# Substitutions in an antibody Fv directed at the cold shock-like protein CspA

The surface covered by the binder lay across several β-strands and adjoining loops of CspA, a cold shock-like protein from Legionellaceae. It combined exposed aromatic rings with charged side chains, most of them basic. All structures and binding outcomes described here were computed, and none was measured.

Target sequence: MQTGTVIRFNKIKGYGFISENSTGKEIFVHFSNVQSEGYKELKEGQRVNYVLKQGERGEFATQVSIIL

Starting antibody Fv: VH: QVQLQESGPGLVKPSETLSLTCTVSGGSISDRRYDWGWIRQPPGKGLEWIGSILGYGFTVYNPSLKSRVTISVDTSKNQFSLKMNSMTAADTAVYYCAREEEEIIRPGGSYSYIFIDYWGQGTLVTVSS VL: QSALTQPPSVSGAPGQRVAISCTGSSANISDDNPVHWYQQLPRTAPKLLIYGGSKRASGVPDRFSGSQSGTSASLVITGLQPEDEADYFCQSLDSITRSDVFGTGTKVTVL

Modelled complex:
């Protein structure tokens, strides 16, 4: 379980990036991996929990949940 | 400077699978500033977005085509590919690969928009017996 | 699939002004979801003309301009030239399906 802060998220296309708190790395996030009801989106500055998963071209965020 | 080149067969039989490859030169397909897409245009008609590959391997598809389309990437060859099953005469079109660029902005409520900045030359695919 | 609506054709004499509309809904055209325009010359691939509603791509003459208001966008060509005879497509994102959508296309004829 990692924590990070949303850097940006295009709500129309449904993807963006999280800055990982421990490393400062930018981590790709797609709306399908966002754990929320309704229209799945993130906003700049939101703090999130997530699980890193290795993809073909690098790591990306899964099981993304907003920390309130 | 970036160039996109489609390759694949120009003729496909009905019910068979189309396979196209786009080779990227002058840039890296792993560059996370960009998404990579496929668009088609039936002869004499308009443009239809097929799907795009985002970030590190995520794909999104036109809902009307989703059930028979797969887009994949081969980073070692700097290529991405389109596979479309169950081809029919209605699928006869020029197929373009494309690069999509994100412009980051900070007006009141908007973060960015995404547009196509480079298109391949296109390849005609005819579906005929 | 949603499409953005464009007139099928417009025409003008050299030196005149033509305008091409692109009409959508709040789901695909808004201040947060601007329209992009592509020029397709005969027998060629499309190329980027206008992005972000009004920004010209590199090398595009300033006689091409884009604007939008509400759920509509417009591409204007002033000082129409014979080489402007082409098909023009608008494009945006559909926020309901999270898909790219293109306009129906407009053929510009130079008389």
């Amino acid at each position: 379980m990692q924590t990070g802060t949303v850097i940006r998220f295009n709500k129309i296309k449904g993807y963006g990036f999280i800055s990982e708190n421990s490393t400062g790395k930018e981590i790709f996030v797609h709306f399908s991996n966002v754990q929320s009801e309704g229209y799945k989106e993130l906003k700049e500055g939101q703090r999130v929990n997530y699980v890193l998963k290795q993809g073909e071209r690098g790591e990306f965020a899964t099981q993304v949940s907003i920390i309130l | 400077q970036v160039q996109l080149q489609e390759s694949g067969p120009g003729l496909v039989k009905p019910s068979e699978t189309l396979s196209l490859t786009c080779t990227v030169s002058g840039g890296s397909i792993s560059d996370r500033r960009y998404d990579w897409g496929w668009i088609r245009q039936p002869p004499g008609k308009g443009l239809e977005w097929i799907g795009s590959i985002l970030g590190y391997g995520f794909t999104v598809y036109n809902p009307s085509l989703k059930s028979r389309v797969t887009i994949s990437v081969d980073t070692s060859k700097n290529q991405f590919s389109l596979k479309m099953n169950s081809m029919t005469a209605a699928d006869t079109a020029v197929y373009y690969c494309a690069r999509e660029e994100e412009e980051i902005i900070r007006p009141g409520g908007s973060y960015s928009y995404i547009f196509i900045d480079y298109w391949g030359q296109g390849t005609l695919v005819t579906v005929s017996s | 699939q949603s499409a953005l609506t464009q007139p099928p054709s417009v025409s003008g004499a050299p030196g005149q002004r033509v305008a091409i509309s692109c009409t959508g809904s709040s789901a695909n055209i808004s201040d947060d979801n601007p329209v992009h325009w592509y020029q397709q010359l005969p027998r060629t691939a499309p190329k980027l003309l206008i992005y972000g509603g009004s920004k010209r791509a590199s090398g595009v003459p300033d006689r091409f301009s884009g604007s939008q208001s509400g759920t509509s966008a417009s591409l204007v060509i002033t000082g129409l030239q014979p080489e402007d005879e082409a098909d023009y497509f608008c494009q945006s994102l559909d926020s309901i399906t999270r898909s790219d959508v293109f306009g129906t296309g407009t053929k510009v004829t130079v008389l």

Residues are numbered sequentially along each chain, without an antibody numbering scheme. Binder residues carry the prefix VH or VL, and all others belong to the target. Each mutant was made from, and compared with, the best design so far.

## 1. VH R33Y, VH Y111K and VL L93T

Combining VH R33Y, VH Y111K and VL L93T raised computed binding greatly. In CDR-H1, VH Arg33 had made no stable contact, whereas the tyrosine lay against Phe17 and Glu26 and hydrogen-bonded to the latter. VH Lys111, in CDR-H3, gave up its predecessor's hold on Glu44, while VL Thr93, in CDR-L3, still met Ile12 and Lys13. The new tyrosine plausibly helped, although it was not tested alone. All three substitutions were carried forward.

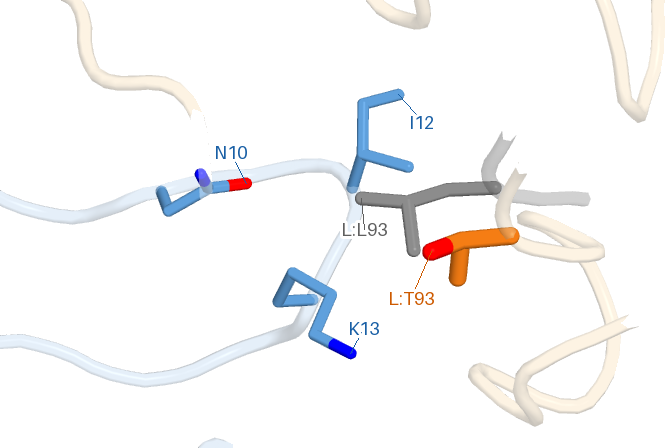
VL L93T beside target Asn10, Ile12 and Lys13, with the old side chain in gray, the new one in orange and target residues in blue. The close-ups each come from a single predicted structure, whose polar contacts are dashed; the text counts only contacts that most of the models share.

## 2. VH Y33R, VH G55N and VL D32N

The mutant carrying VH Y33R, VH G55N and VL D32N underperformed in silico. Restoring VH Arg33 removed the contacts with Phe17 and Glu26, and neutralising VL Asp32 in CDR-L1 broke its salt bridge to Lys11. VH Asn55, in CDR-H2, settled against Phe17 and Phe28, but this apparently did not compensate.

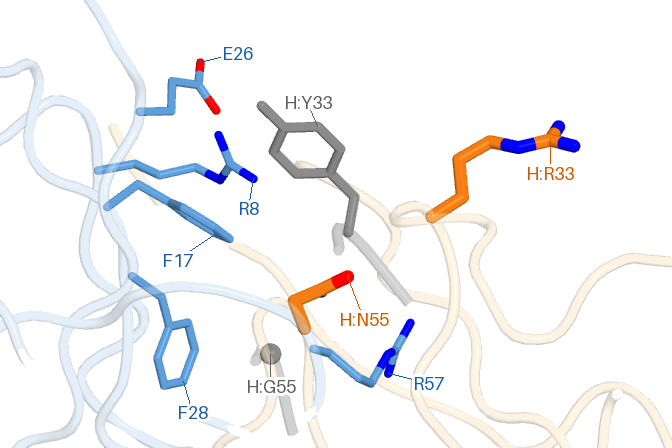
VH G55N and Y33R near target Arg8, Phe17, Glu26 and Phe28.

## 3. VH R32A, VH G55W and VL R98Y

With VH R32A, VH G55W and VL R98Y, computed binding fell steeply. No reliable complex was predicted, so the new contacts were unknown. Previously, VH Arg32 had rested on Glu26, and VL Arg98 in CDR-L3 had lain against Lys13, Gly14, Phe31 and Tyr39, hydrogen-bonding to Tyr39 and the backbones of Lys11 and Lys40. Losing that network or crowding the interface with tryptophan could each have contributed.

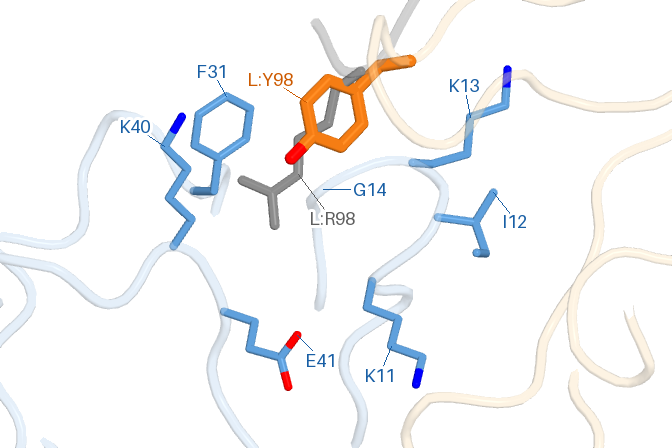
VL R98Y with target Lys11, Lys13, Gly14, Phe31 and Lys40.

## 4. VH G55R

VH G55R left computed binding essentially unchanged. Where glycine had only grazed the target, arginine reached Phe17 and hydrogen-bonded to Tyr15, but it also brought positive charge near Arg8. VH Tyr33 lost its hold on Phe17 and Glu26, and VH Glu100 its salt bridge to Lys13. Gains and losses seemed to cancel, and the glycine was kept.

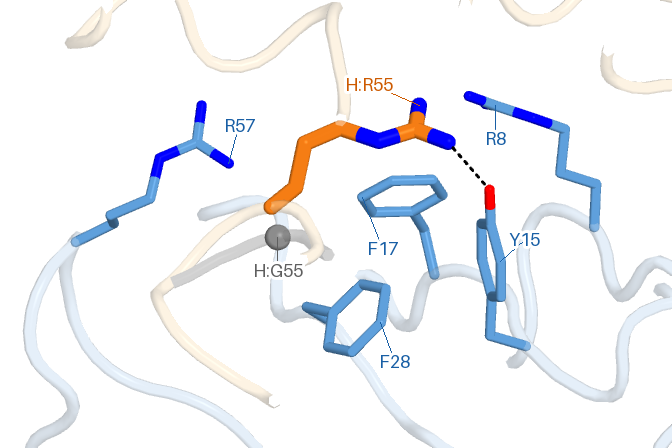
VH G55R among target Arg8, Tyr15, Phe17 and Phe28.

## 5. VH G57I

The VH G57I mutant outperformed the best design so far by a wide margin in silico. This CDR-H2 glycine had scarcely reached the target. Isoleucine packed against Phe28, Gly58 and Phe60, probably burying exposed hydrophobic surface, and its backbone hydrogen-bonded to Arg57. Target Arg57 also gained bonds to VH Tyr56 and VH Thr59 while losing those to the backbones of VH Ile29 and VH Asp31. The substitution was retained.

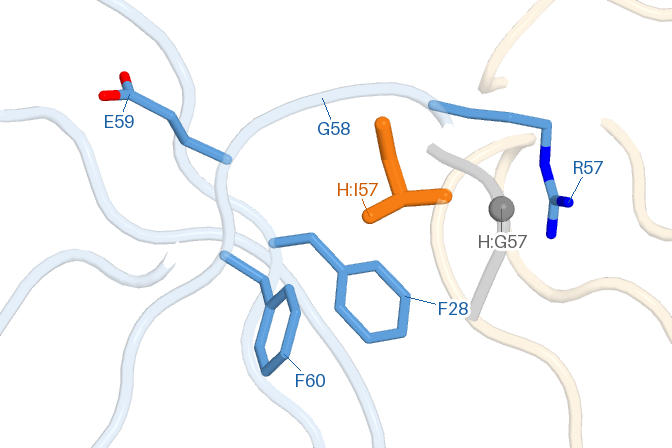
VH G57I with target Phe28, Arg57, Gly58 and Phe60, the old binder being laid onto the new pose.

## 6. VH S110G

VH S110G made no appreciable difference in silico. Serine and glycine at this CDR-H3 position both merely brushed Phe9 and Glu44, so the side chain probably contributed little. The salt bridge from VH Arg32 to Glu26 disappeared without evident cost. The serine stayed.

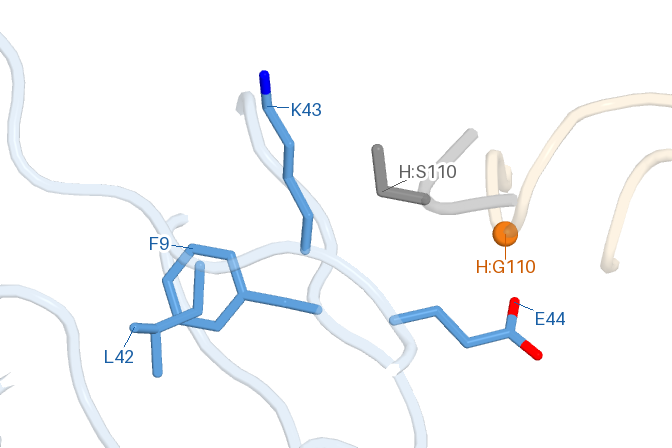
VH S110G near target Phe9, Lys43 and Glu44.

## 7. VH Y56F, VH F58M and VL V35P

Computed binding went up with VH Y56F, VH F58M and VL V35P. In CDR-H2, VH Phe56 kept the tyrosine's packing and backbone bond with Arg57, suggesting that the hydroxyl was dispensable. VH Met58 still covered Phe28 and His30 but no longer Phe60, and neither residue at VL position 35 made lasting contact. VH Tyr33 regained its bond to Glu26, yet the contacts did not clearly explain the gain. This mutant became the best design so far.

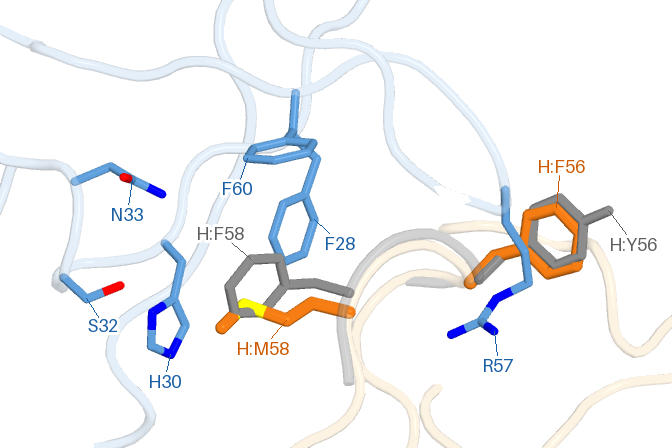
VH F58M and Y56F with target Phe28, His30, Arg57 and Phe60.

## 8. VH F56L, VH I57E and VH M58Y

Together, VH F56L, I57E and M58Y lowered computed binding. VH Leu56 largely withdrew from Arg57, while VH Tyr58 preserved the contacts with Phe28 and His30. VH Glu57 lost Gly58 and the backbone bond to Arg57, and placed a carboxylate against Phe28 and Phe60, likely a poor setting for it. The bond from VH Thr59 to Arg57 also went.

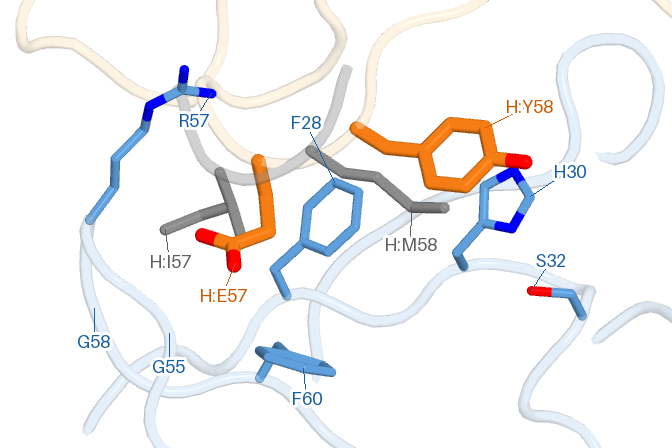
VH I57E and M58Y with target Phe28, His30, Arg57 and Phe60.

## 9. VH Y33R, VH I57S and VH M58K

The combination of VH Y33R, I57S and M58K underperformed in silico. VH Arg33 again failed to replace the tyrosine, which by now touched Arg8 and Phe17 and bonded to Glu26. The small VH Ser57 retained Phe28 and the backbone bond to Arg57 but left Gly58 and Phe60. VH Lys58 kept the methionine's partners, making the other two substitutions the likelier causes.

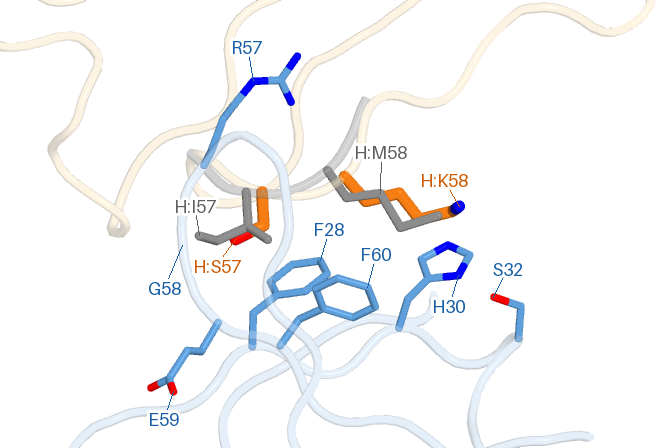
VH I57S and M58K with target Phe28, His30, Gly58 and Phe60.

## 10. VH I57L

On its own, VH I57L reduced computed binding. Leucine still met Phe28 and Gly58, but lost Phe60 and the backbone bond to Arg57. Since the two residues are isomers, shape evidently mattered beyond hydrophobicity, with the β-branched isoleucine apparently fitting better.

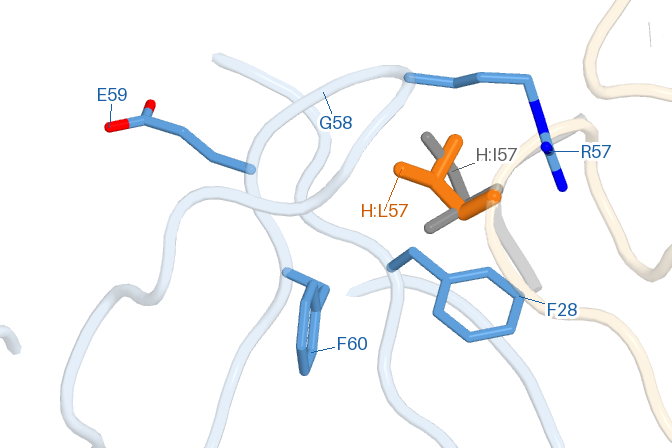
VH I57L with target Phe28, Arg57, Gly58 and Phe60.

## 11. VH I114V, VL S95T and VL R98A

VH I114V, VL S95T and VL R98A produced a large drop in computed binding. Shortening VH Ile114 in CDR-H3 released Asn10 and Tyr15, leaving Lys13. In CDR-L3, VL Thr95 lost the backbone bond to Tyr39 and loosened from Ile12, while VL Ala98 reproduced none of the arginine's hydrogen bonds and hardly any of its packing. Removing the arginine was probably the most costly change, though this was not isolated.

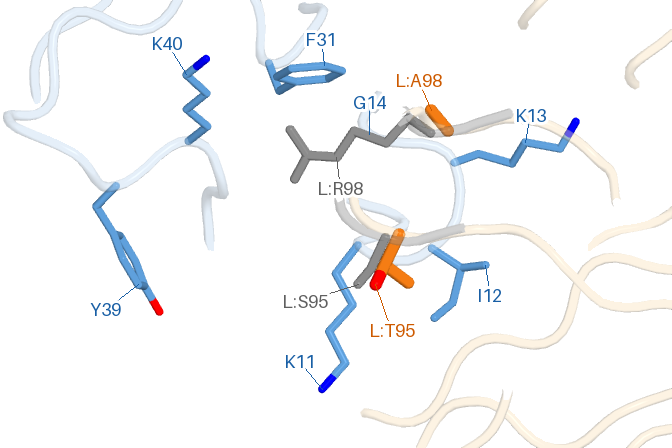
VL R98A and S95T with target Lys11, Ile12, Phe31, Tyr39 and Lys40.

## 12. VH M58K

Taken alone, VH M58K performed on a par with the best design so far in silico. Lysine lay against Phe28 and His30, its aliphatic stem presumably standing in for methionine. This supported attributing the decline of mutant 9 to its other substitutions. Methionine was kept.

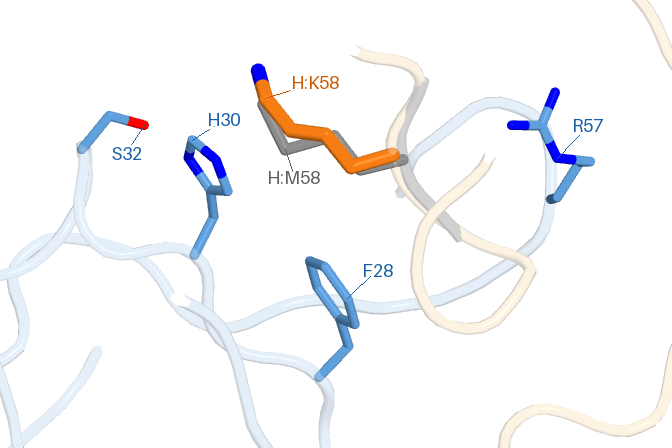
VH M58K beside target Phe28 and His30.

## 13. VH R106H

Computed binding held level with VH R106H. Histidine abandoned the salt bridge that this CDR-H3 arginine had made with Glu44, suggesting that the pair was worth little, as is common for solvent-exposed charges. The substitution was not adopted.

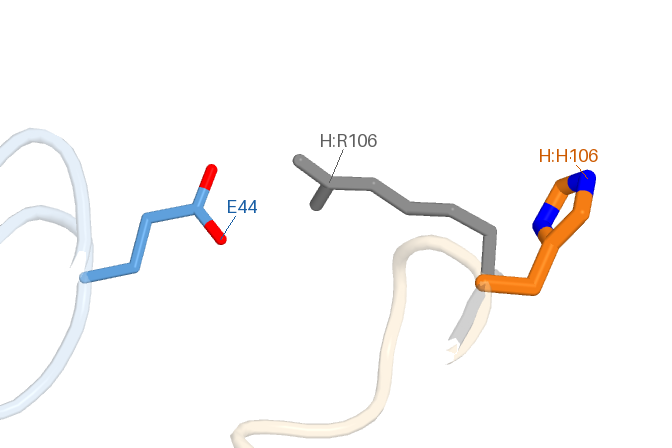
VH R106H and target Glu44.

## 14. VH T59W

The VH T59W mutant underperformed markedly in silico. Tryptophan leaned on Arg57 in place of the threonine's hydrogen bond, and the backbones of VH Phe56 and VH Ile57 also lost their bonds to that residue. The bulky ring probably disrupted the polar site that CDR-H2 offered the target's arginine.

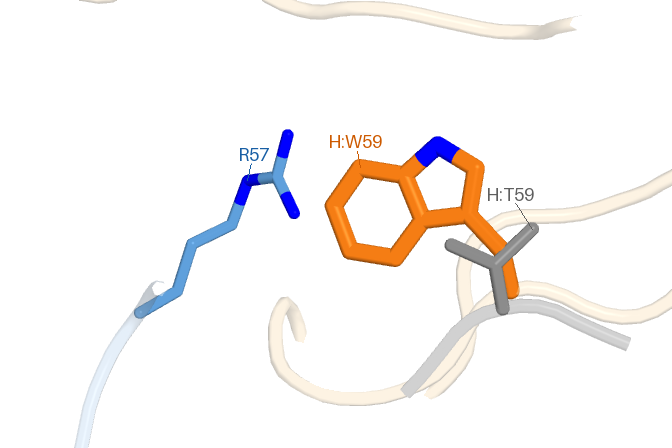
VH T59W and target Arg57.

## 15. VH I114V, VL T93S and VL D100Q

Computed binding went down with VH I114V, VL T93S and VL D100Q. VH Val114 again lost Asn10 and Tyr15, although it picked up Ile12, and VL Ser93 retained only a glancing contact with Ile12. VL Gln100, in CDR-L3, forfeited the salt bridge to Lys13. VH Asp35 formed a replacement, which apparently did not offset the combined losses.

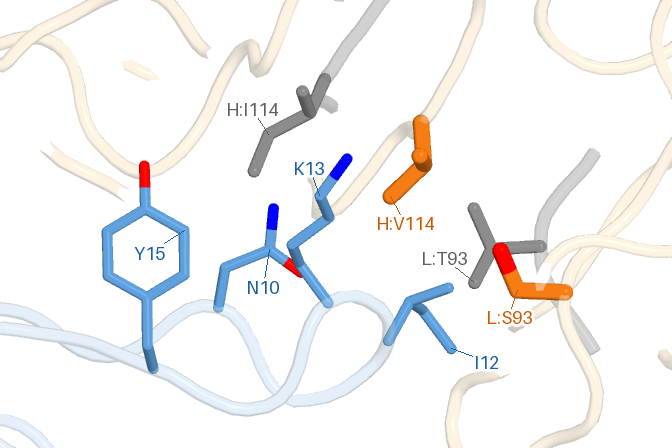
VH I114V and VL T93S with target Asn10, Ile12, Lys13 and Tyr15.

## 16. VH I53A

VH I53A cut computed binding sharply. The isoleucine had only skimmed Arg57 and alanine made no stable contact, so the contacts did not account for so large an effect. The larger side chain may have supported the conformation of CDR-H2.

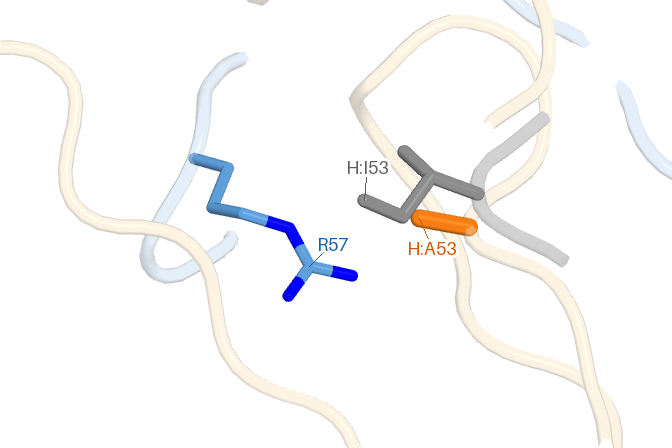
VH I53A and target Arg57.

## 17. VH I53F, VH G55S and VH S112I

The mutant bearing VH I53F, G55S and S112I underperformed in silico. VH Phe53 remained marginal to Arg57, and VH Ser55 gained contact with Phe17 and Phe28. In CDR-H3, VH Ile112 kept the backbone bond to Asn10 but exchanged the serine's side-chain bond for packing. That exchange or a poorer fit within CDR-H2 might have been responsible.

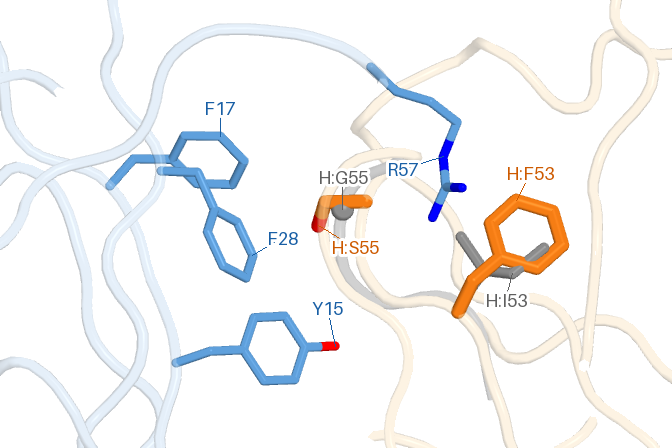
VH G55S and I53F with target Tyr15, Phe17, Phe28 and Arg57.

## 18. VH V60I

VH V60I neither raised nor lowered computed binding appreciably. This CDR-H2 valine had been at the fringe of His30, and isoleucine made no stable contact. Some packing by VH Ile57 and VL Arg98 was lost without evident penalty, and the valine was kept.

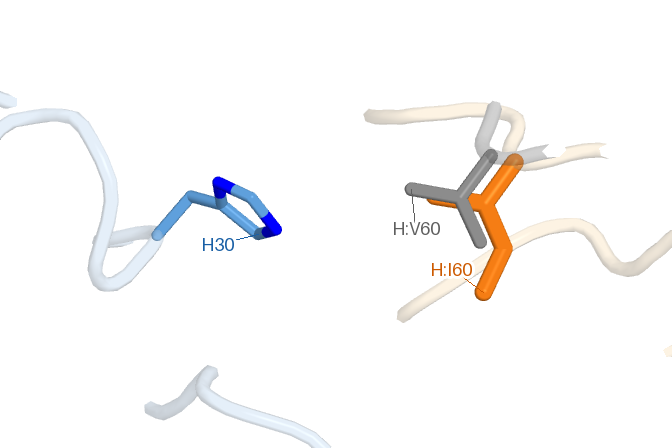
VH V60I and target His30.

## The final design and what the target favored

Mutant 7 was the best design overall and far outperformed the starting Fv in silico, with a confidently predicted interface. It carried VH R33Y, Y56F, G57I, F58M and Y111K, together with VL V35P and L93T.

Final sequence: VH: QVQLQESGPGLVKPSETLSLTCTVSGGSISDRYYDWGWIRQPPGKGLEWIGSILGFIMTVYNPSLKSRVTISVDTSKNQFSLKMNSMTAADTAVYYCAREEEEIIRPGGSKSYIFIDYWGQGTLVTVSS VL: QSALTQPPSVSGAPGQRVAISCTGSSANISDDNPPHWYQQLPRTAPKLLIYGGSKRASGVPDRFSGSQSGTSASLVITGLQPEDEADYFCQSTDSITRSDVFGTGTKVTVL

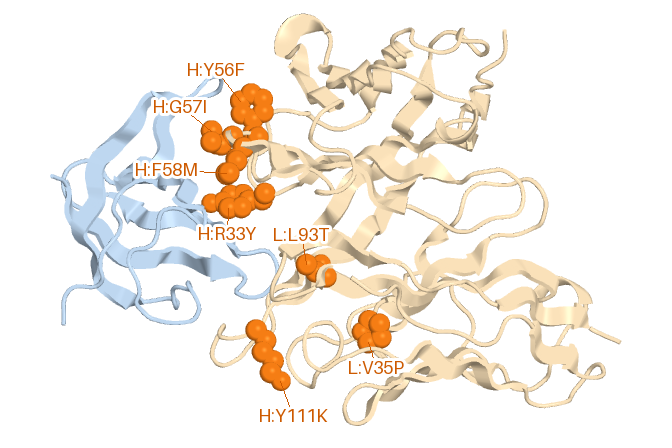
The final complex, with the target in pale blue, the binder in pale orange and side chains that differ from the start as orange spheres.

The predictions most clearly favored isoleucine at VH position 57, covering Phe28, Gly58 and Phe60, and a compact hydrogen-bonding residue, threonine, at VH position 59 to help the CDR-H2 backbone hold target Arg57. Isoleucine at VH position 53 also mattered despite its minimal contact. VH position 58 accepted either methionine or lysine over Phe28 and His30.

Combined substitutions gave weaker support to tyrosine at VH position 33 beside Phe17 and Glu26, and to an aromatic ring at VH position 56 against Arg57. Around the target segment from Asn10 to Tyr15, they favored keeping VL Arg98 for its hydrogen bonds, VH Ile114 for packing, and the acidic VL Asp32 and VL Asp100 opposite Lys11 and Lys13.

The changes to avoid, according to the predictions, were smaller, charged or differently branched replacements for VH Ile57, bulk at VH position 59, truncation of VH Ile53 and, probably, loss of VL Arg98. Extra contacts from VH position 55 brought no computed gain, nor did the peripheral substitutions tried at VH positions 60, 106 and 110.